# Nanobody variants against a Salinivibrio cation transporter

Target, a cation transporter from Salinivibrio: MNLQLSELINCDNIDKIQIRGIDGMLYQAIAFLRHGDTVEQKLIYHGDKPYLSRSLLAVKDDFEWVNAAQYVLVTDTAYDEMIGLGTEKPLSTLEQPLHWK

Starting nanobody (numbered sequentially, not by an antibody scheme): AVQLQASGGGFVQPGGSLRLSCAASGFTSSILAMGWFRQAPGKEREFVSYIFLKRGKTTYEDSVKGRFTISRDNSKNTVYLQMNSLRAEDTATYYCAASVLPRGYSDDEIIWYWGQGTQVTVSS

Predicted complex (target, then binder):
């Protein structure tokens, strides 16, 4: 079952919303949902398509009512720099906090 | 005229493999991503995989991760879906899709174009 953006306003187990910047102009979103000892990562959808936005401000507006413990941004340029240095750090070390609340 | 031409479907036994192709033509605006959706009888269309064309980043629906691989040939505007370890639940019509940067007034809208489906049937 695909996780809808509209369903997130009813979730109380969201550890993190990770916004991924793609190609310098696109943004997708991943929800990190806690289930006891485990965290499930789910791609966020709008209708039958993955959520995709052209602006970080639009993402902020779309997620205004979503209650997550934190919001972070990861861009593909940061990932590309990590790959270019020959290091394989966890994606979480590339996250930049978004102070939206 | 904008076209997304999908091919490569067929009948295969469980555990088998198929490779789908989708060729894009007639696009005057930049294609941001190309990929695949599927629809089984009586079910809603669901996302399968996308590839973002500038840097080649891929995204997969959870049930196909590790079994399906999307790839591209940007010189011909063609994407491929390699489907391995096929299961009966993969039976569906597979649709190629492209997301395009719109021309005009809405900076926040991404337009989606859909190709014709190609049937994949996985059965003993």
């Amino acid at each position: 079952m695909n996780l809808q953006l509209s369903e997130l306003i009813n979730c109380d187990n969201i550890d993190k919303i990770q916004i991924r910047g793609i190609d310098g102009m696109l943004y997708q979103a991943i929800a990190f949902l806690r289930h006891g000892d485990t965290v499930e990562q789910k791609l966020i959808y709008h209708g039958d398509k993955p959520y995709l936005s052209r602006s970080l401000l639009a993402v902020k507006d779309d997620f205004e009512w979503v209650n997550a413990a934190q919001y972070v941004l990861v861009t593909d340029t940061a990932y590309d720099e990590m790959i270019g240095l020959g290091t394989e750090k966890p994606l979480s070390t590339l996250e930049q906090p978004l102070h939206w609340k | 005229a904008v076209q997304l031409q999908a091919s490569g479907g067929g009948f295969v036994q469980p555990g088998g493999s198929l490779r789908l192709s989708c060729a894009a033509s007639g696009f005057t605006s930049s294609i941001l991503a190309m990929g695949w959706f599927r629809q089984a009888p009586g079910k809603e269309r669901e996302f399968v995989s996308y590839i973002f064309l500038k840097r080649g980043k891929t995204t997969y629906e959870d049930s196909v991760k590790g079994r399906f691989t999307i790839s591209r040939d940007n010189s011909k505007n063609t994407v491929y879906l390699q489907m391995n370890s096929l299961r009966a639940e993969d039976t569906a019509t597979y649709y190629c899709a492209a997301s395009v940067l719109p021309r005009g007034y809405s900076d926040d809208e991404i337009i989606w174009y859909w190709g014709q489906g190609t049937q994949v049937t996985v059965s003993s």

All structures and binding effects described here, however plausible, are computed predictions and not measurements.

## CDR3 and the neighbouring loops

L101->W, in CDR3 of the starting nanobody, is predicted to be deleterious. The leucine lies against target R54, whereas the tryptophan mutant cannot be placed reliably on the target. The bulky indole may not fit the space available beside the arginine.

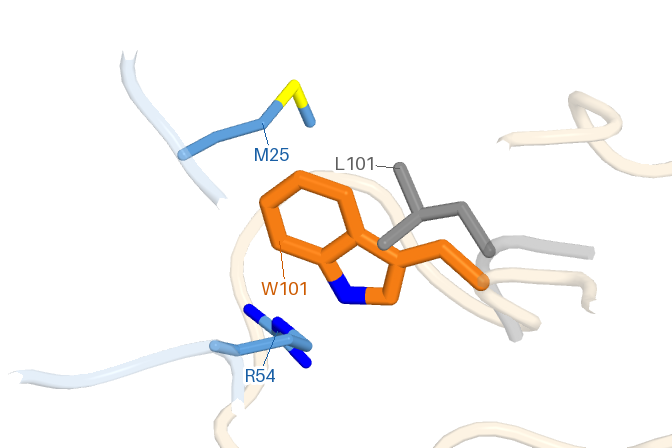
L101->W beside target M25 and R54, with the old side chain in gray, the new one in orange and target residues in blue. These views use one predicted model apiece and draw its polar contacts as dashes; the text counts only contacts that most of the models share.

D108->N, also in CDR3, is predicted to be neutral. The aspartate only grazes target A58, and the asparagine rests against target R54. Trading the charge for an amide of similar size brings no net advantage despite the new contact. The parent, meaning the best design so far, is replaced only when a mutant ranks higher, so it stays unchanged.

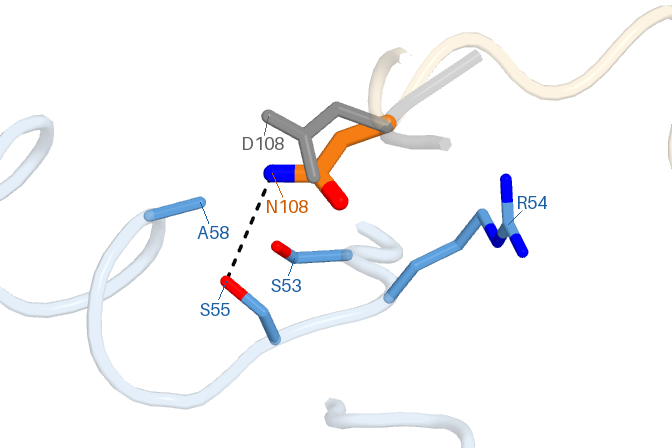
D108->N with target S53, R54, S55 and A58.

The CDR1 mutant L32->R ranks lower than the parent. The leucine makes a hydrophobic contact with target L26, and with arginine in its place the model finds no dependable binding mode. A long, charged side chain is probably a poor partner for this nonpolar surface.

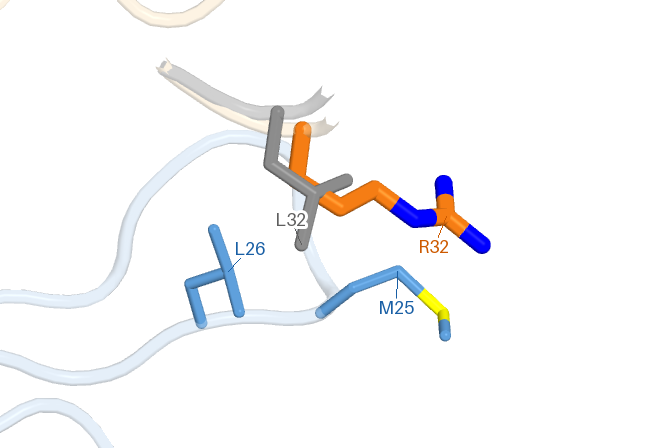
L32->R with target M25 and L26.

In CDR2, T59->H is predicted to be deleterious. The threonine lies just within reach of target Q28 and L43, while the placement of the histidine mutant is uncertain. A light contact need not mean spare room, and the imidazole ring may be too large to sit against these target strands.

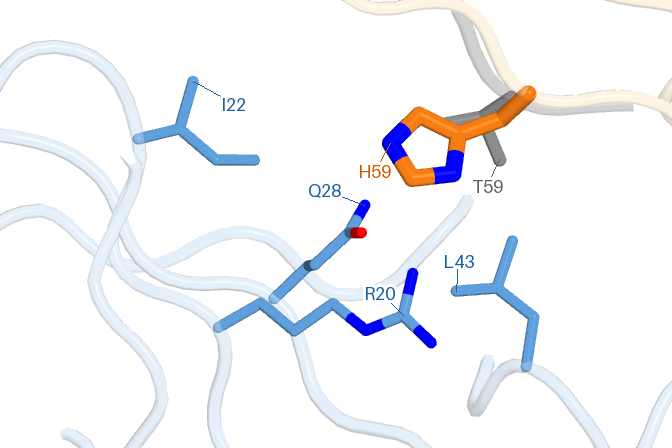
T59->H with target R20, I22, Q28 and L43.

S99->I, in CDR3, ranks far higher than the parent. The serine has no persistent contact with the target, and the isoleucine only brushes target L52, too little to explain so large a gain directly. Elsewhere, binder L32 gains a contact with target M25 and binder Y50 with target L52. Less favorably, binder R45 approaches the like-charged target K49, and binder R55 loses its salt bridge to target D76. The β-branched hydrophobic residue may act by supporting the surrounding binding surface. This mutant becomes the parent.

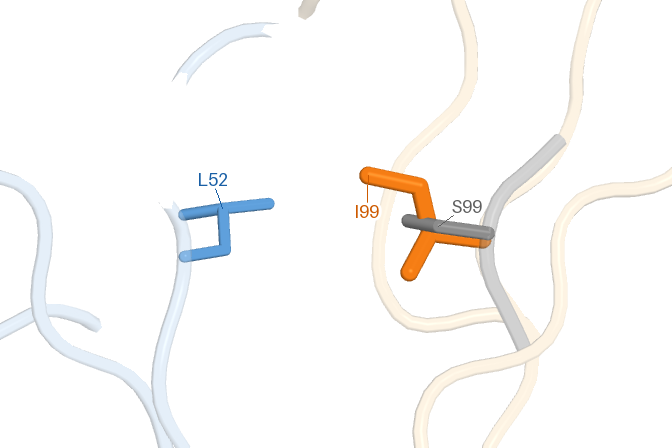
S99->I with target L52.

L101->P is predicted to be neutral in the new parent. Proline keeps only a marginal contact with target R54, against which the leucine packs. Binder R55 regains its salt bridge to target D76, while binder T59 loses contact with target L43. Although the parents differ, position 101 appears to accept a compact residue more readily than tryptophan. Leucine is retained.

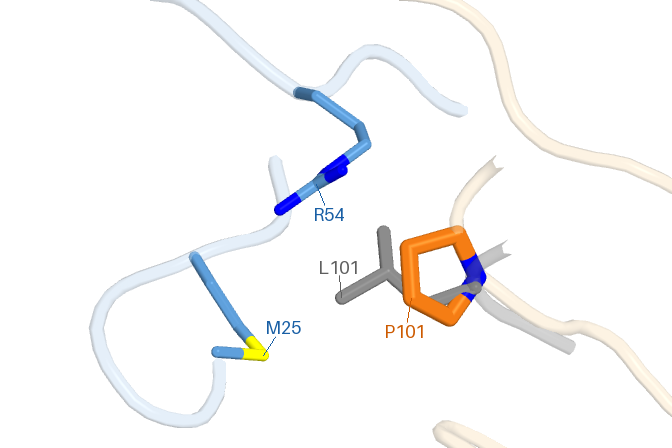
L101->P with target M25 and R54.

Further along CDR3, I111->Y leaves the ranking essentially unchanged. Neither residue makes a lasting contact with the target, which probably explains why a larger, aromatic side chain is tolerated without being useful.

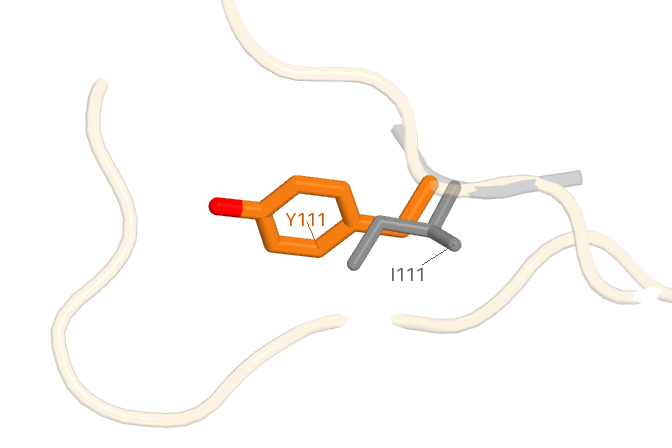
I111->Y, with no target residue near enough to be drawn.

## The CDR2 aromatic contact and the CDR3 edge

The CDR2 double mutant F52->Y, K54->Y is predicted to be strongly deleterious. In the parent, F52 sits on a hydrophobic patch formed by target I22, L26 and L52, and K54 lies against target D23. No reliable complex emerges for the mutant. A hydroxyl on the nonpolar patch could be costly, as could a bulky ring replacing the lysine beside an aspartate, but this mutant does not separate the two.

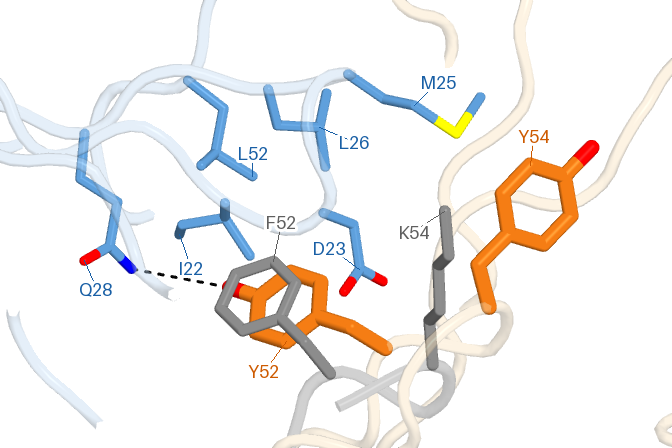
F52->Y and K54->Y with target I22, D23, M25, L26, Q28 and L52.

F52->E ranks far lower than the parent. It removes the ring that covers target I22, L26 and L52, and the mutant has no well-defined position on the target. A carboxylate is costly to take out of water, and these aliphatic residues offer it no compensating partner, which likely accounts for the loss.

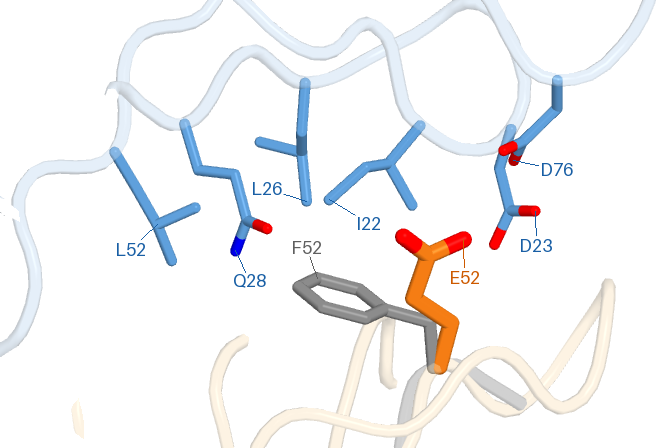
F52->E laid onto the parent's pose, with target I22, D23, L26, Q28, L52 and D76.

E109->D, in CDR3, is predicted to be neutral. Both side chains make only glancing contact with target R54. The charge is conserved, and shortening the residue by one methylene seems to matter little at so loose a contact.

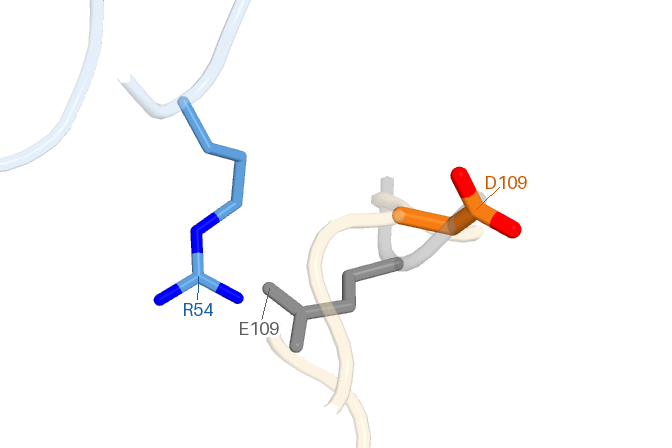
E109->D with target R54.

## CDR2 near target D23, Q28 and D76

Together, the CDR2 mutations R55->G and K57->T are predicted to be beneficial. In the parent, R55 lies against target D23 and D76 and forms a salt bridge with target D80, while K57 pairs with target D76. In the mutant, G55 makes a backbone hydrogen bond to target D23, and T57 packs against target I22.

The design thus improves while giving up salt bridges. Exposed ion pairs between flexible side chains often contribute little, and close backbone and nonpolar contacts may be worth more here. This comparison alone credits neither mutation individually, and both are carried forward.

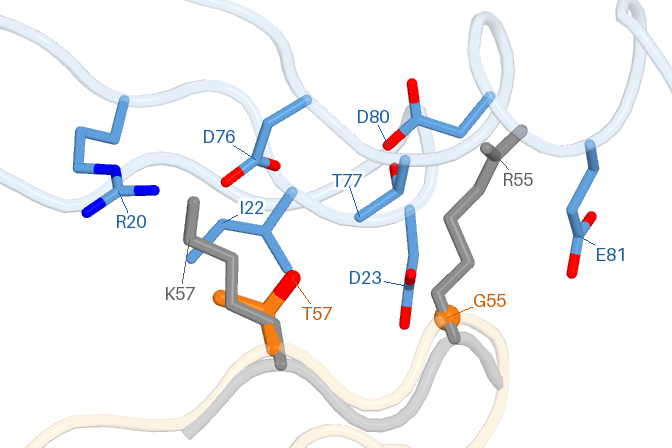
R55->G and K57->T with target residues including I22, D23, D76 and D80.

T57->R combined with W112->Y, in CDR3, ranks level with the new parent. The arginine exchanges the threonine's contact with target I22 for salt bridges to target D76 and D80 and packing against target Y79. Tyrosine at 112 rests on target K49, as tryptophan does. Binder K54 gains a backbone hydrogen bond to target D23, and binder Y50 loses its hydrogen bond to target Q28. These gains and losses may cancel, and neither mutation is kept.

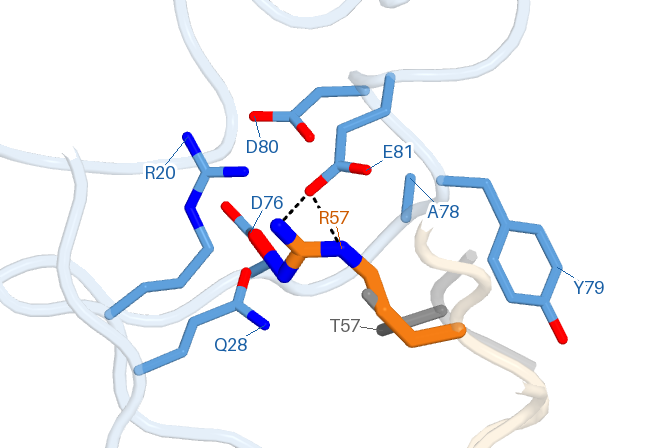
T57->R with target residues including Q28, D76, Y79 and D80.

Pairing T59->Y with W112->Y is predicted to be deleterious. In this parent, T59 hydrogen-bonds to target Q28 and packs against target L43. Y59 instead hydrogen-bonds to target R20 and Q28 and lies across target I22 and Q28, while binder T57 loses its own contact with I22. Position 112 still meets target K49. The rearrangement points to position 59, though the pair alone cannot establish this.

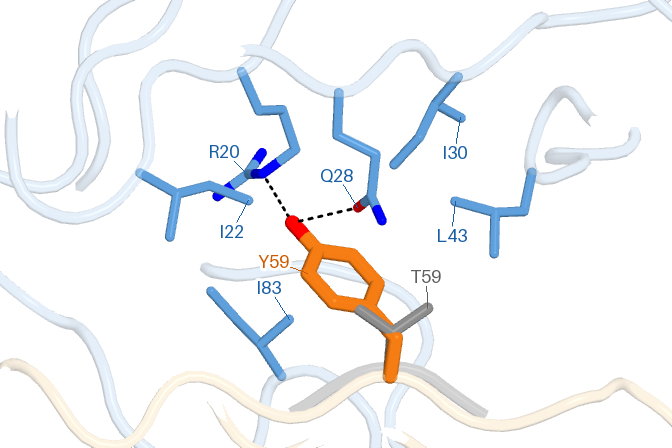
T59->Y with target R20, I22, Q28, I30, L43 and I83.

The reversion G55->R is predicted to be neutral. Arginine preserves the backbone hydrogen bond to target D23, adds packing against target D23 and T77, and forms salt bridges with target D76 and D80, all without a net benefit. Because the two residues rank alike when T57 is present, the earlier gain from R55->G with K57->T probably owes more to the threonine. Glycine stays in the parent.

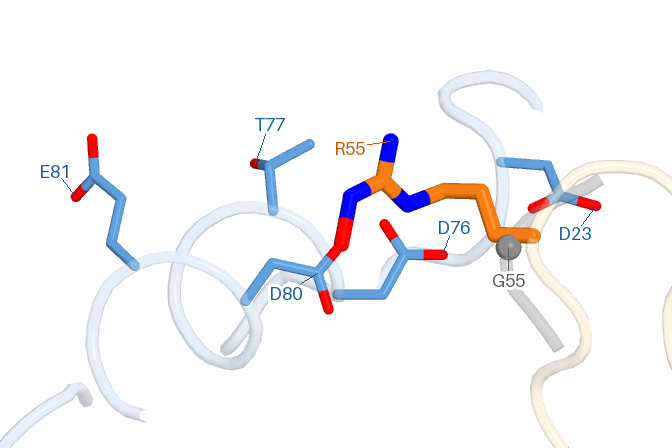
G55->R with target D23, D76, T77, D80 and E81.

On its own, T59->Y ranks lower than the parent. The tyrosine again hydrogen-bonds to target R20 and Q28 and covers target I22, at the expense of the contacts from binder T59 to target L43 and from binder T57 to I22. This mutation is therefore sufficient for a loss without W112->Y. Taken with the histidine mutant, it suggests that a ring fits position 59 poorly even when it adds a hydrogen bond.

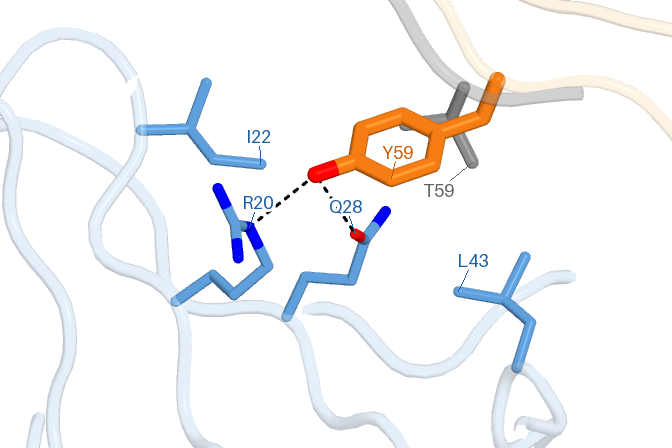
T59->Y with target R20, I22, Q28 and L43.

L53->Y, in CDR2, is predicted to be deleterious. Leucine and tyrosine both merely skim target D23. Binder F52 gains a contact with target Q28, and binder K54 a backbone hydrogen bond to target D23, so the contacts do not explain the lower rank.

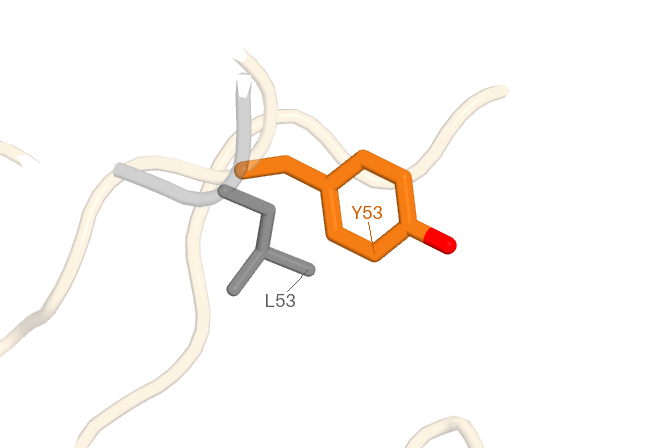
L53->Y, with no target residue close enough to appear.

G55->R together with the CDR3 mutation S106->D ranks about the same as the parent. R55 again keeps the backbone hydrogen bond to target D23, reaches target T77 and pairs with target D76 and D80. Neither serine nor aspartate at 106 engages the target consistently. As G55->R alone is neutral, the added negative charge appears to be neutral too, and the parent is unchanged.

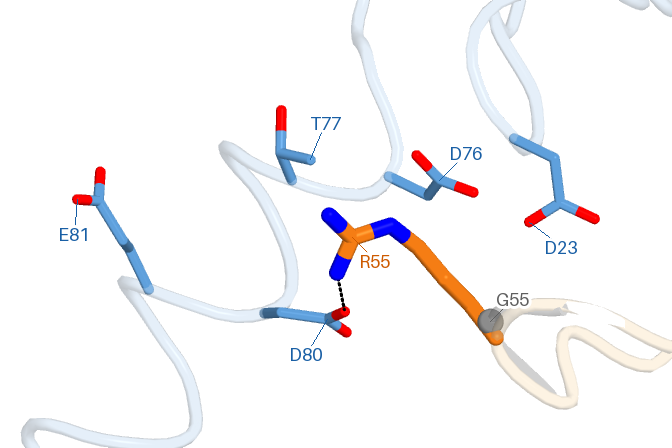
G55->R beside target D23, D76, T77, D80 and E81.

## CDR1 and CDR2 around target L26

L32->V, in CDR1, is predicted to be beneficial. Leucine contacts target M25 and L26, whereas valine reaches only M25. However, binder L101 now packs against both of these target residues, and binder K54 gains a backbone hydrogen bond to target D23. The shorter side chain may make room for CDR3 while, unlike arginine, keeping the site nonpolar. This mutant becomes the parent.

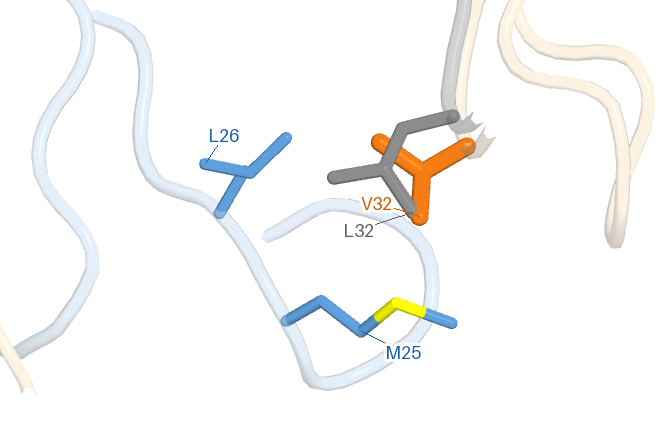
L32->V with target M25 and L26.

The single mutation F52->Y ranks lower than this parent. Both rings lie on target I22 and L26, but in the mutant, binder Y50 loses its hydrogen bond to target Q28 and its contact with target L52. The added hydroxyl seems to disturb this neighbour, consistent with a preference for a nonpolar residue at 52. The loss is smaller than for the double mutant with K54->Y, although the different parents prevent a clean comparison.

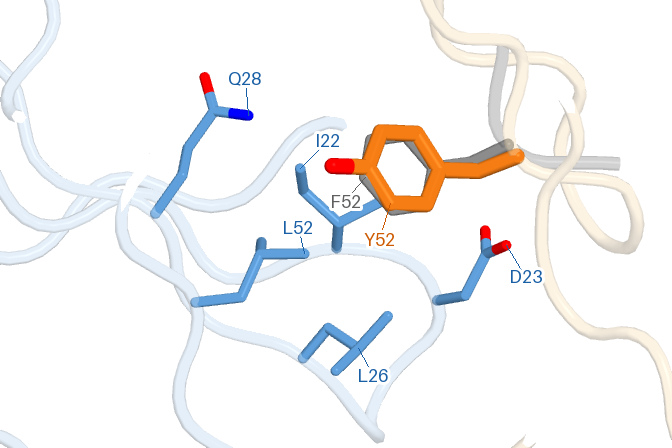
F52->Y with target I22, D23, L26, Q28 and L52.

## The interface as a whole

The best design carries L32->V, R55->G, K57->T and S99->I. It ranks far higher than the starting nanobody, and its interface is modelled with confidence.

Best design: AVQLQASGGGFVQPGGSLRLSCAASGFTSSIVAMGWFRQAPGKEREFVSYIFLKGGTTTYEDSVKGRFTISRDNSKNTVYLQMNSLRAEDTATYYCAAIVLPRGYSDDEIIWYWGQGTQVTVSS

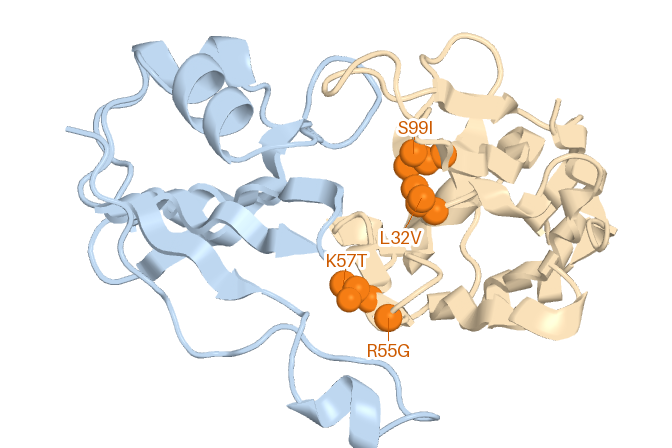
The whole final complex, with the target in pale blue, the binder in pale orange and the side chains that differ from the start as orange spheres.

The predictions favor a binder that covers target I22, M25, L26 and L52 with well-fitted hydrophobic side chains: phenylalanine at 52, a small valine at 32, and aliphatic residues at 101 and 110. Isoleucine at 99 gives the largest predicted gain, apparently indirectly. Binder Y50 and a compact T59 hydrogen-bond to target Q28, and T57 packs against target I22 while hydrogen-bonding to target D76. Other aromatic residues extend the surface, with binder F47 on target L43, Y45 and P50, and binder F37, W112 and W114 against target K49, though of these only position 112 is varied.

At the target's charged loops, the modelled interface relies largely on backbone hydrogen bonds, from binder K54 and G55 to target D23 and from binder P102, D107 and E109 to target R54. Extra salt bridges to target D76 and D80 bring no predicted advantage, and the changes tested at binder positions 106, 108, 109 and 111 are tolerated. The predictions disfavor arginine at 32, a charge or hydroxyl at 52, and aromatic rings in place of L53, T59 or L101.